Side-chain changes in a minibinder designed against HPr

The surface covered by the binder was a patch of helices and adjoining loops on HPr, a phosphocarrier protein from Bacillota. All structures and all shifts in binding were computed, and none was checked by experiment.

Target sequence: MEKVFTIKNPAGLHARPATLLVQKASSFPGEITLVKGDKTVNAKSIMGVMSLGIRQGDQVTVVTSGEKEEEALNAIGEILESVLE

Starting binder sequence: SFERLERRAVREFRRLVRARRARRGGRAANPEAELSQAILAVFSRADDEVERLPHAELLRILRAIERAYRELQ

The predicted pose of the binder on its target:
């Protein structure tokens, strides 16, 4: 499954929301990837997620596959679209 | 300074990995998961200084941690 989300956090996906995203992604058994422009990273890798340099207003595609792919898509999307501290 | 934050993060990372290995009685079966879980623990306790770092500096800290992890192997 895949869906595009727009980042609403004014500070972007900095250390804390990036950590939360990776922790949530790691709780799911399937594969989860993030795509921004021509970059694709494993959502279960903090190094990968931080390397995207996600900022407010960026469009990020979440791609999930395997067991619980729909739940994973929704959970990661919620984090990306939230205004997190 | 950035170097102080980097050294502190690496020190905390080593402490966590060593403590977890001591409780387990050895190395983790999945080194990538061990590295990721320890990084998450360090960053979950990060203070405002780390939270405000530019992404490039955060990536430098993560690379320093990855180097430290290779040394623990």
């Amino acid at each position: 499954m895949e869906k595009v989300f727009t980042i609403k956090n004014p500070a972007g996906l900095h250390a804390r929301p990036a950590t939360l995203l990776v922790q949530k992604a790691s709780s799911f058994p399937g594969e989860i990837t993030l795509v921004k422009g021509d970059k694709t990273v494993n959502a279960k890798s903090i190094m990968g997620v931080m390397s995207l340099g996600i900022r407010q207003g960026d469009q990020v595609t979440v791609v999930t596959s395997g067991e619980k792919e729909e739940e994973a898509l929704n959970a990661i999307g919620e984090i990306l679209e939230s205004v997190l501290e | 300074s950035f170097e102080r934050l980097e050294r502190r993060a690496v020190r905390e990372f080593r402490r966590l990995v060593r403590a977890r290995r001591a409780r387990r009685g050895g190395r983790a079966a999945n080194p990538e998961a061990e590295l990721s879980q320890a990084i998450l623990a360090v960053f979950s306790r990060a203070d405002d200084e780390v939270e405000r770092l530019p992404h490039a500096e955060l990536l430098r800290i993560l690379r320093a941690i990855e180097r430290a992890y290779r040394e623990l192997q």

The starting design, a helical minibinder of 73 residues, could not be placed reliably on HPr. Each mutant was made from, and compared with, the best design so far, called the baseline.

1. With p.Glu66Lys, predicted binding held about steady. The change reversed a charge on binder helix 4, but the binder's position on HPr remained uncertain, leaving no contacts to compare. The starting design stayed the baseline.

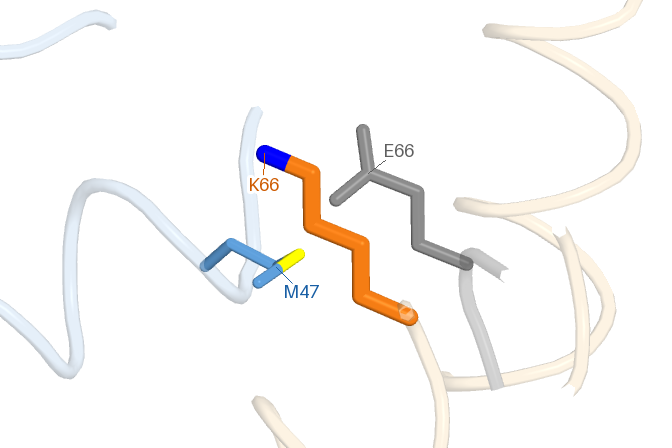
The p.Glu66Lys change near target Met47, with the old side chain in gray, the new one in orange and the target in blue. Dashes in these pictures mark polar contacts in a single prediction; only those that persist from model to model count as bonds in the text.

2. The change p.Ser36Asn was predicted to make the binder bind far better. The complex now had a defined arrangement, in which Asn36 on binder helix 2 hydrogen-bonded to the backbone of target Lys44 and Ile46. An amide reaches farther than a serine hydroxyl and has separate donor and acceptor groups, which probably suited this stretch of backbone. This mutant became the baseline.

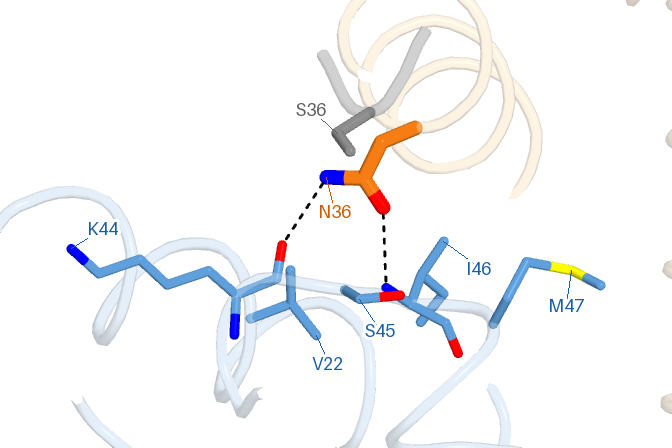
The p.Ser36Asn change beside target Lys44, Ser45 and Ile46.

3. The computed effect of p.Asn36Ser with p.Glu51Gln was strongly negative. No reliable docking remained. Glu51, on binder helix 3, had hydrogen-bonded to target His14 and the backbone of target Arg16, but undoing the previous gain could have explained the loss by itself. Neither change was kept.

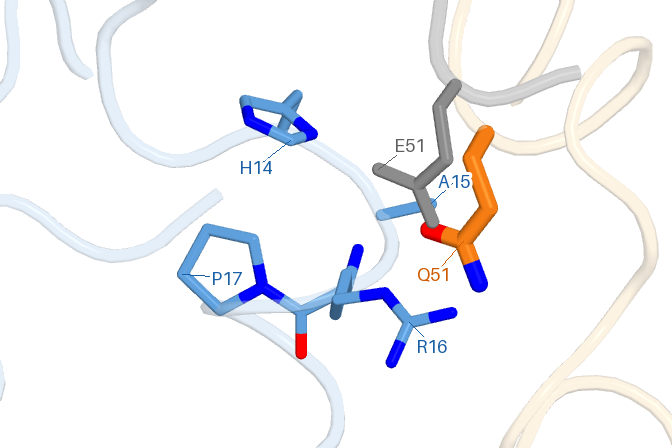
The p.Glu51Gln change beside target His14, Ala15 and Arg16.

4. The mutant carrying p.Ser44His, p.His55Phe and p.Leu62Phe performed far worse than the baseline in prediction. Binder Ser44 had only grazed target Thr19 and Gln23. On binder helix 4, His55 had hydrogen-bonded to the backbone of target Met50, and Leu62 had rested against target Met47 and Met50. Phenylalanine cannot supply that hydrogen bond, but the mutant had no dependable placement and no single change could be blamed. It was discarded.

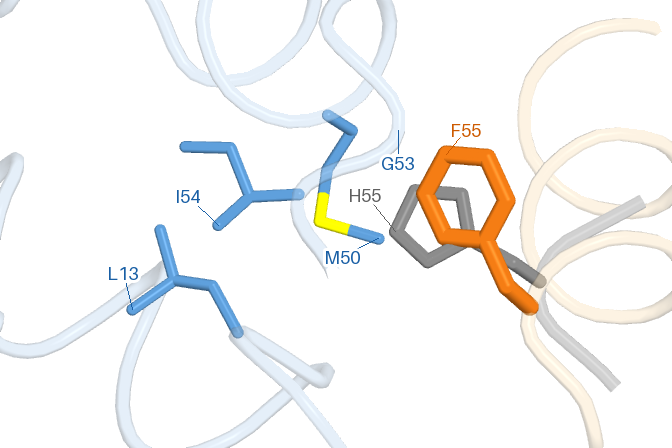
The p.His55Phe change near target Met50, Gly53 and Ile54.

5. The p.Leu40Ala mutant was expected to associate with HPr less readily than the baseline. Leu40, on binder helix 2, had packed against target Thr19, Val22, Gln23 and Ile46, whereas alanine only brushed Thr19 and Gln23. A methyl group was apparently too short to cover this partly nonpolar patch, and leucine was retained.

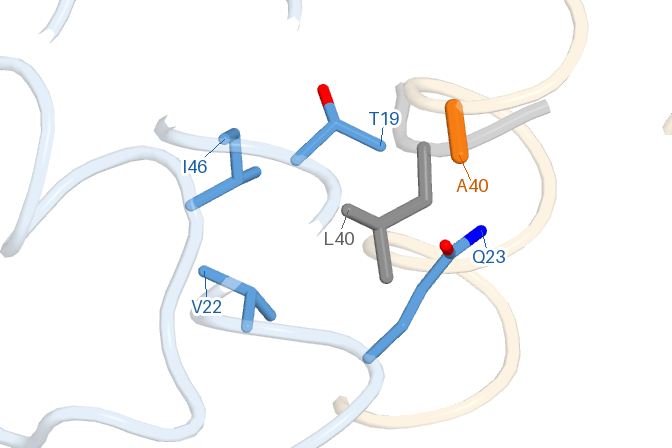
The p.Leu40Ala change facing target Thr19, Val22, Gln23 and Ile46.

6. Introduced into the baseline, p.His55Val and p.Glu66Met produced a predicted loss in binding. Binder Val55 lacked the hydrogen bond to the backbone of target Met50 and only skimmed the surface that histidine had covered. Binder Met66 lay more closely against target Met47 than glutamate had. The contacts pointed to position 55 as the likelier cause, although neither change was isolated. Both were dropped.

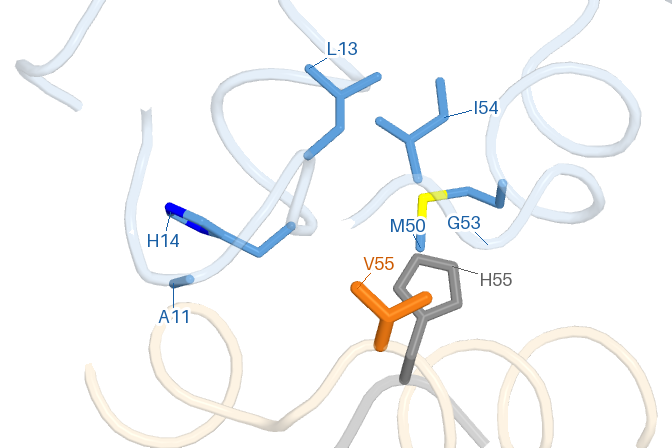
The p.His55Val change near target His14, Met50, Gly53 and Ile54.

7. With p.Asn36Tyr, p.Ile39Val and p.Leu40Arg, predicted binding weakened sharply. These changes on binder helix 2 removed the backbone-binding amide, shortened a side chain that had lain against target Ile46 and Met47, and replaced a packed leucine with a charged residue. Any of them might have contributed, and the binder could no longer be positioned with confidence. The baseline stood.

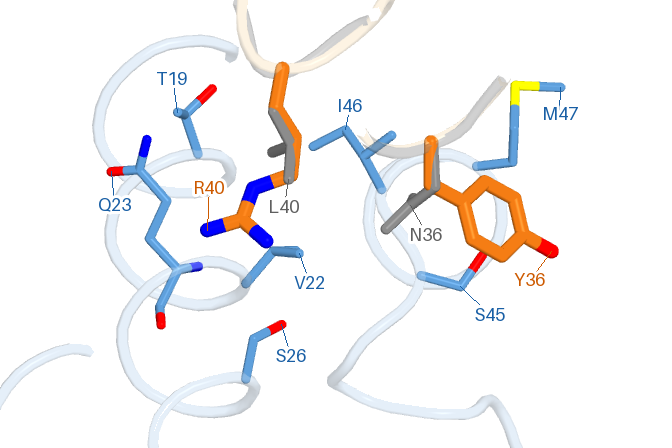
The p.Asn36Tyr and p.Leu40Arg changes, laid onto the earlier design's pose, near target Thr19, Gln23 and Ile46.

8. The change p.Asn36Glu was predicted to make the binder bind worse. Binder Glu36 packed against target Ser45 and kept a hydrogen bond to the target backbone at Ile46, but lost the one at Lys44. A carboxylate accepts hydrogen bonds but cannot donate them, which may explain the difference. New salt bridges from binder Asp48 and Glu51 to target Arg16, and packing of binder Glu66 against target Met47, did not compensate. Asparagine stayed.

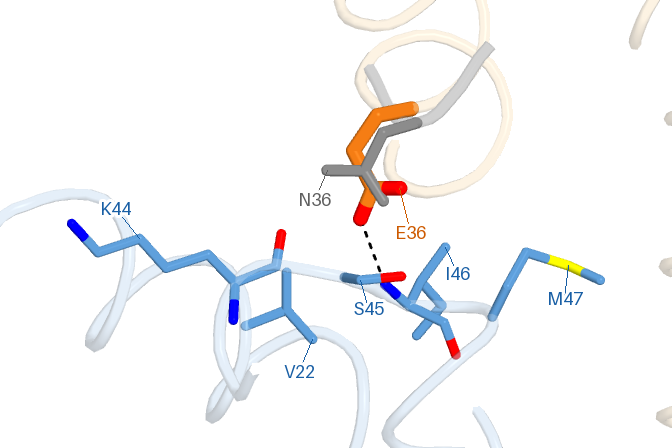
The p.Asn36Glu change beside target Lys44, Ser45 and Ile46.

9. The computed effect of p.Leu59Tyr with p.Leu62Tyr was strongly negative. Both leucines on binder helix 4 had rested against target Met50. The tyrosines touched more of HPr, binder Tyr59 adding target Met47 and Ser51, and binder Tyr62 adding target Ile46. Elsewhere, binder Glu51 gained a salt bridge to target Arg16, while binder Phe43 lost its packing against target Ala15. The bulky, polar-tipped rings may have disturbed the overall fit. Neither was kept.

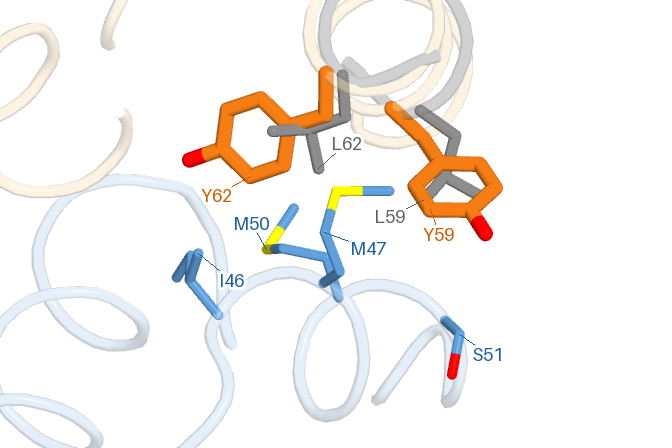
The p.Leu59Tyr and p.Leu62Tyr changes near target Ile46, Met47, Met50 and Ser51.

10. The mutant carrying p.Glu51Tyr, p.His55Lys and p.Leu59Val performed far worse than the baseline in prediction. Binder Glu51 had hydrogen-bonded to target His14 and Arg16, while binder His55 and Leu59 had both met target Met50. Disturbing both regions at once probably explained why no reliable complex emerged, though the individual costs were unknown. The baseline was unchanged.

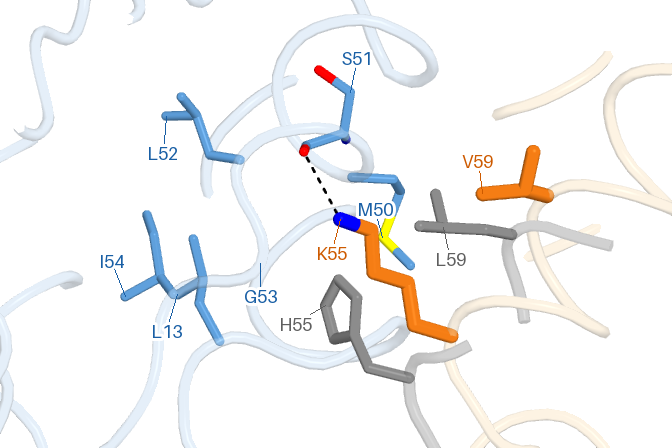
The p.His55Lys and p.Leu59Val changes near target Met50, Ser51 and Gly53.

11. The p.Ala46Phe mutant was expected to associate with HPr more readily than the baseline. Neither side chain at this binder loop position made lasting contact with the target, but the neighboring binder residues Asp47 and Asp48 gained salt bridges to target Arg16. The ring may have acted indirectly, by positioning the start of helix 3. This mutant became the baseline.

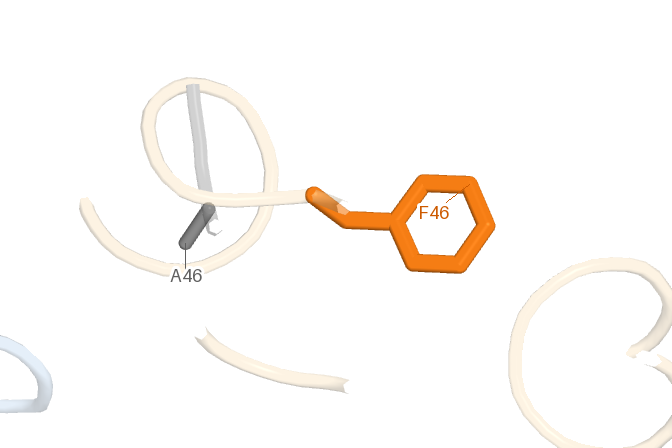
The p.Ala46Phe change, with no target residue near enough to be drawn.

12. Introduced into the baseline, p.Leu40Asp produced a large predicted loss in binding. Packing against target Thr19, Val22 and Ile46 gave way to glancing contact with Thr19 and Gln23. Among other shifts, binder Phe43 traded target Ile46 for Thr19, and binder Asp48 lost its salt bridge. Like alanine, aspartate probably failed to cover the patch, with the added cost of a charge beside nonpolar groups. Leucine stayed.

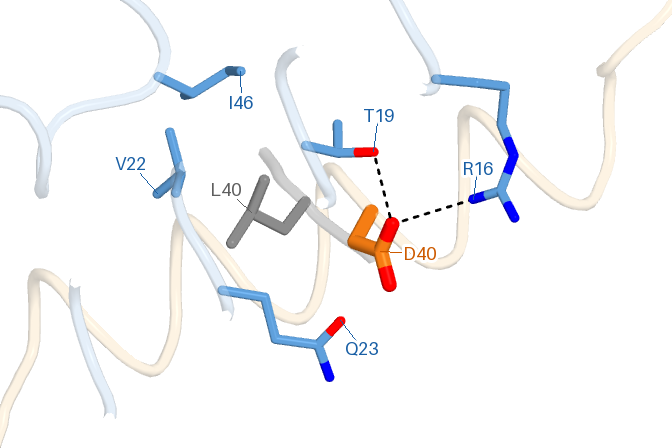
The p.Leu40Asp change facing target Thr19, Val22, Gln23 and Ile46.

13. With p.Asn36Ala, p.Asp47Ser and p.His55Leu, predicted binding fell steeply. The new side chains could not reproduce the hydrogen bonds to the target backbone at Lys44, Ile46 and Met50, or the salt bridge from binder Asp47 to target Arg16. The docking became uncertain, and the share owed to each change was unresolved. The mutant was set aside.

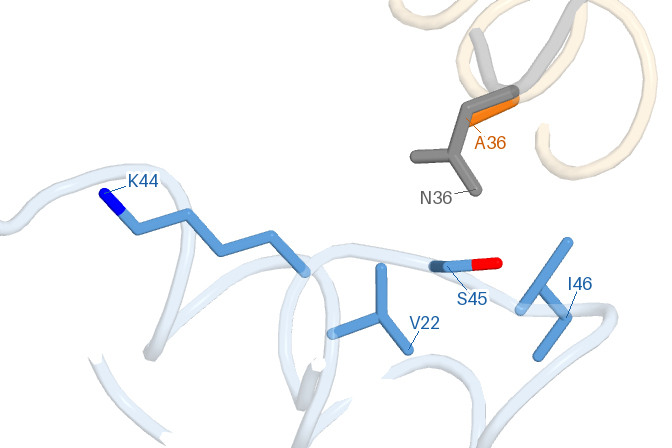
The p.Asn36Ala change, laid onto the earlier design's pose, beside target Lys44, Ser45 and Ile46.

14. The change p.Ala33Arg was predicted to make little difference to binding. This position on binder helix 2 had no persistent contact with HPr before or after, so the long, charged side chain apparently found no partner. It was not carried forward.

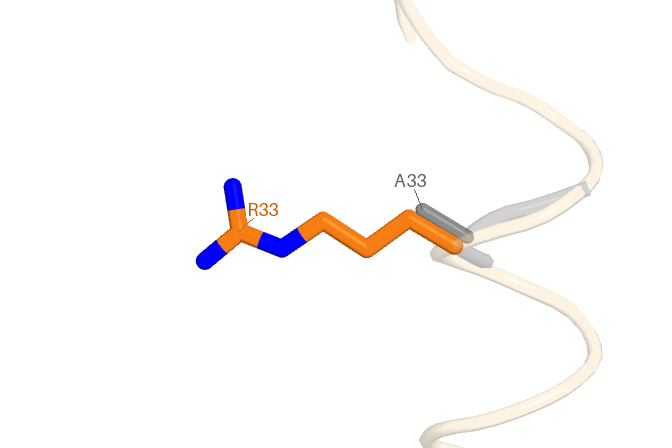
The p.Ala33Arg change, with no target residue near enough to be drawn.

15. The computed effect of p.Phe2Ser, p.Ile65Met and p.Glu66Lys together was positive. Binder positions 2 and 65 made no steady contact with HPr in either form. Binder Lys66 packed against target Met47, which glutamate had only grazed, perhaps because lysine has a longer hydrocarbon stem. It could not be given sole credit, since its only separate test, in the starting design, had been neutral. All three changes entered the baseline.

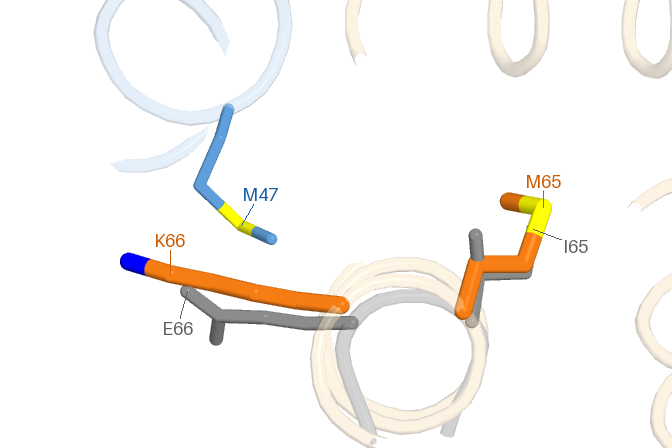
The p.Glu66Lys and p.Ile65Met changes shown with target Met47.

16. The mutant carrying p.Asn36Gln and p.His55Pro performed far worse than the baseline in prediction. Both replaced residues had hydrogen-bonded to the target backbone, and no trustworthy placement survived. Glutamine may have held its amide too far out, while proline lacked histidine's hydrogen-bonding ring and could have altered binder helix 4. These explanations could not be separated, and neither change was kept.

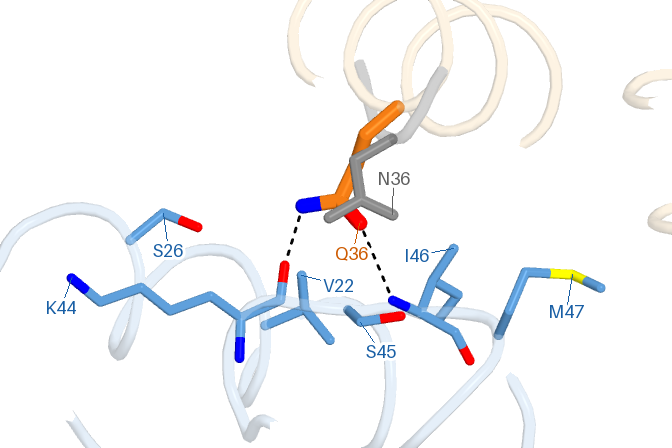
The p.Asn36Gln change beside target Lys44, Ser45 and Ile46.

17. The mutant with p.Gln37Arg and p.Leu62Met was expected to associate with HPr more readily than the baseline. Binder position 37 had no lasting target contact before or after. Binder Met62 kept leucine's packing against target Met47 and Met50 and also reached Ile46. Tyrosine had touched the same residues in mutant 9, so a slender, flexible chain may have mattered more than reach, although neither mutant isolated position 62. Both changes were carried forward.

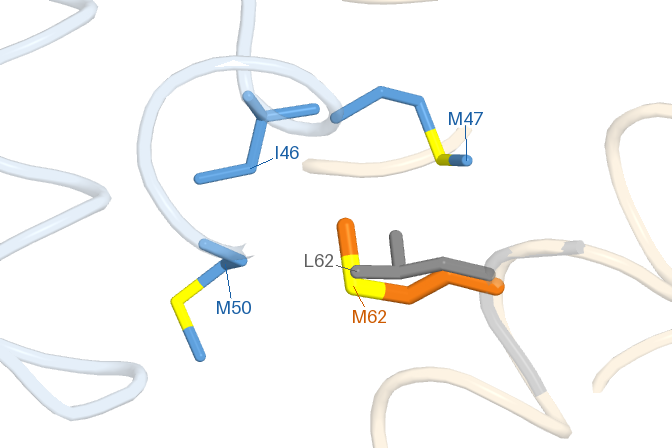
The p.Leu62Met change facing target Ile46, Met47 and Met50.

18. Introduced into the baseline, p.Val50Leu produced a predicted loss in binding. Val50, on binder helix 3, had lightly touched target His14 and Ala15, whereas leucine brushed only His14. Binder Glu51 and Leu58 gained packing against target His14 and Ala15, respectively, so the contacts did not readily explain the loss. Valine was retained.

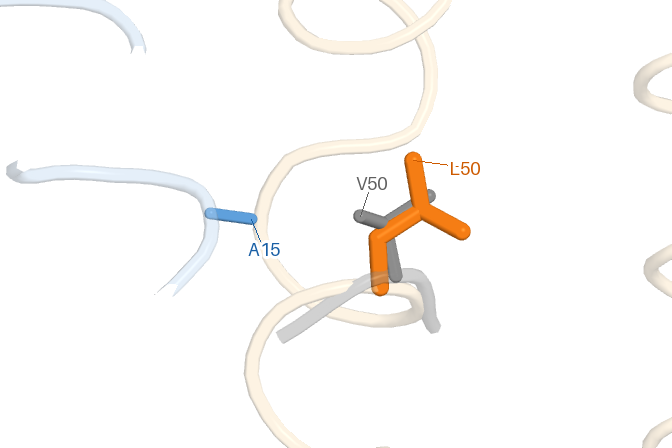
The p.Val50Leu change near target Ala15.

The best design overall was mutant 17, which carried p.Phe2Ser, p.Ser36Asn, p.Gln37Arg, p.Ala46Phe, p.Leu62Met, p.Ile65Met and p.Glu66Lys. Its interface was modelled with confidence, and it was predicted to bind far better than the starting design.

Final binder sequence: SSERLERRAVREFRRLVRARRARRGGRAANPEAELNRAILAVFSRFDDEVERLPHAELLRIMRAMKRAYRELQ

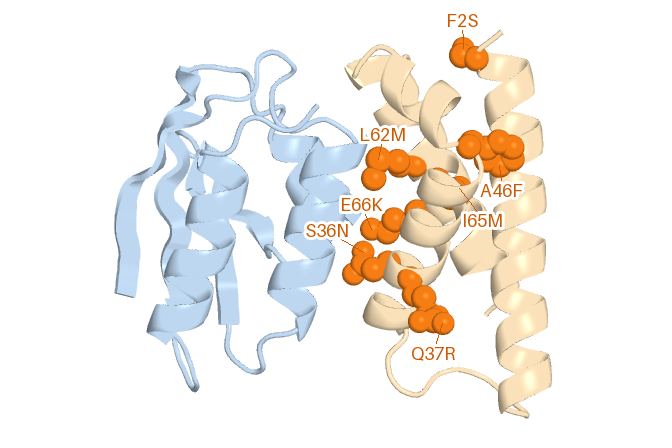
The final complex, with HPr in pale blue, the binder in pale orange and the side chains that differ from the start as orange spheres.

The predictions favored a nonpolar center bordered by well-placed polar groups. In the center, binder Ile39, Leu40 and Phe43 gathered around target Ile46, while binder Leu58, Leu59 and Met62 covered target Met50, with Ile39 and Met62 also reaching target Met47. At the border, the clearest preference was for asparagine at binder position 36, whose short amide bonded to the backbone of target Lys44 and Ile46. Acidic residues at binder positions 47 and 48 paired with target Arg16, apparently helped by binder Phe46. Binder Glu51, facing target His14 and Arg16, and binder His55, bonded to the backbone of target Met50, also appeared worth keeping, though they were changed only in combinations.

The predictions disfavored replacing binder Asn36, putting a small or charged residue at position 40, placing tyrosines at both 59 and 62, and enlarging Val50 to leucine. Additional contacts alone did not ensure better predicted binding.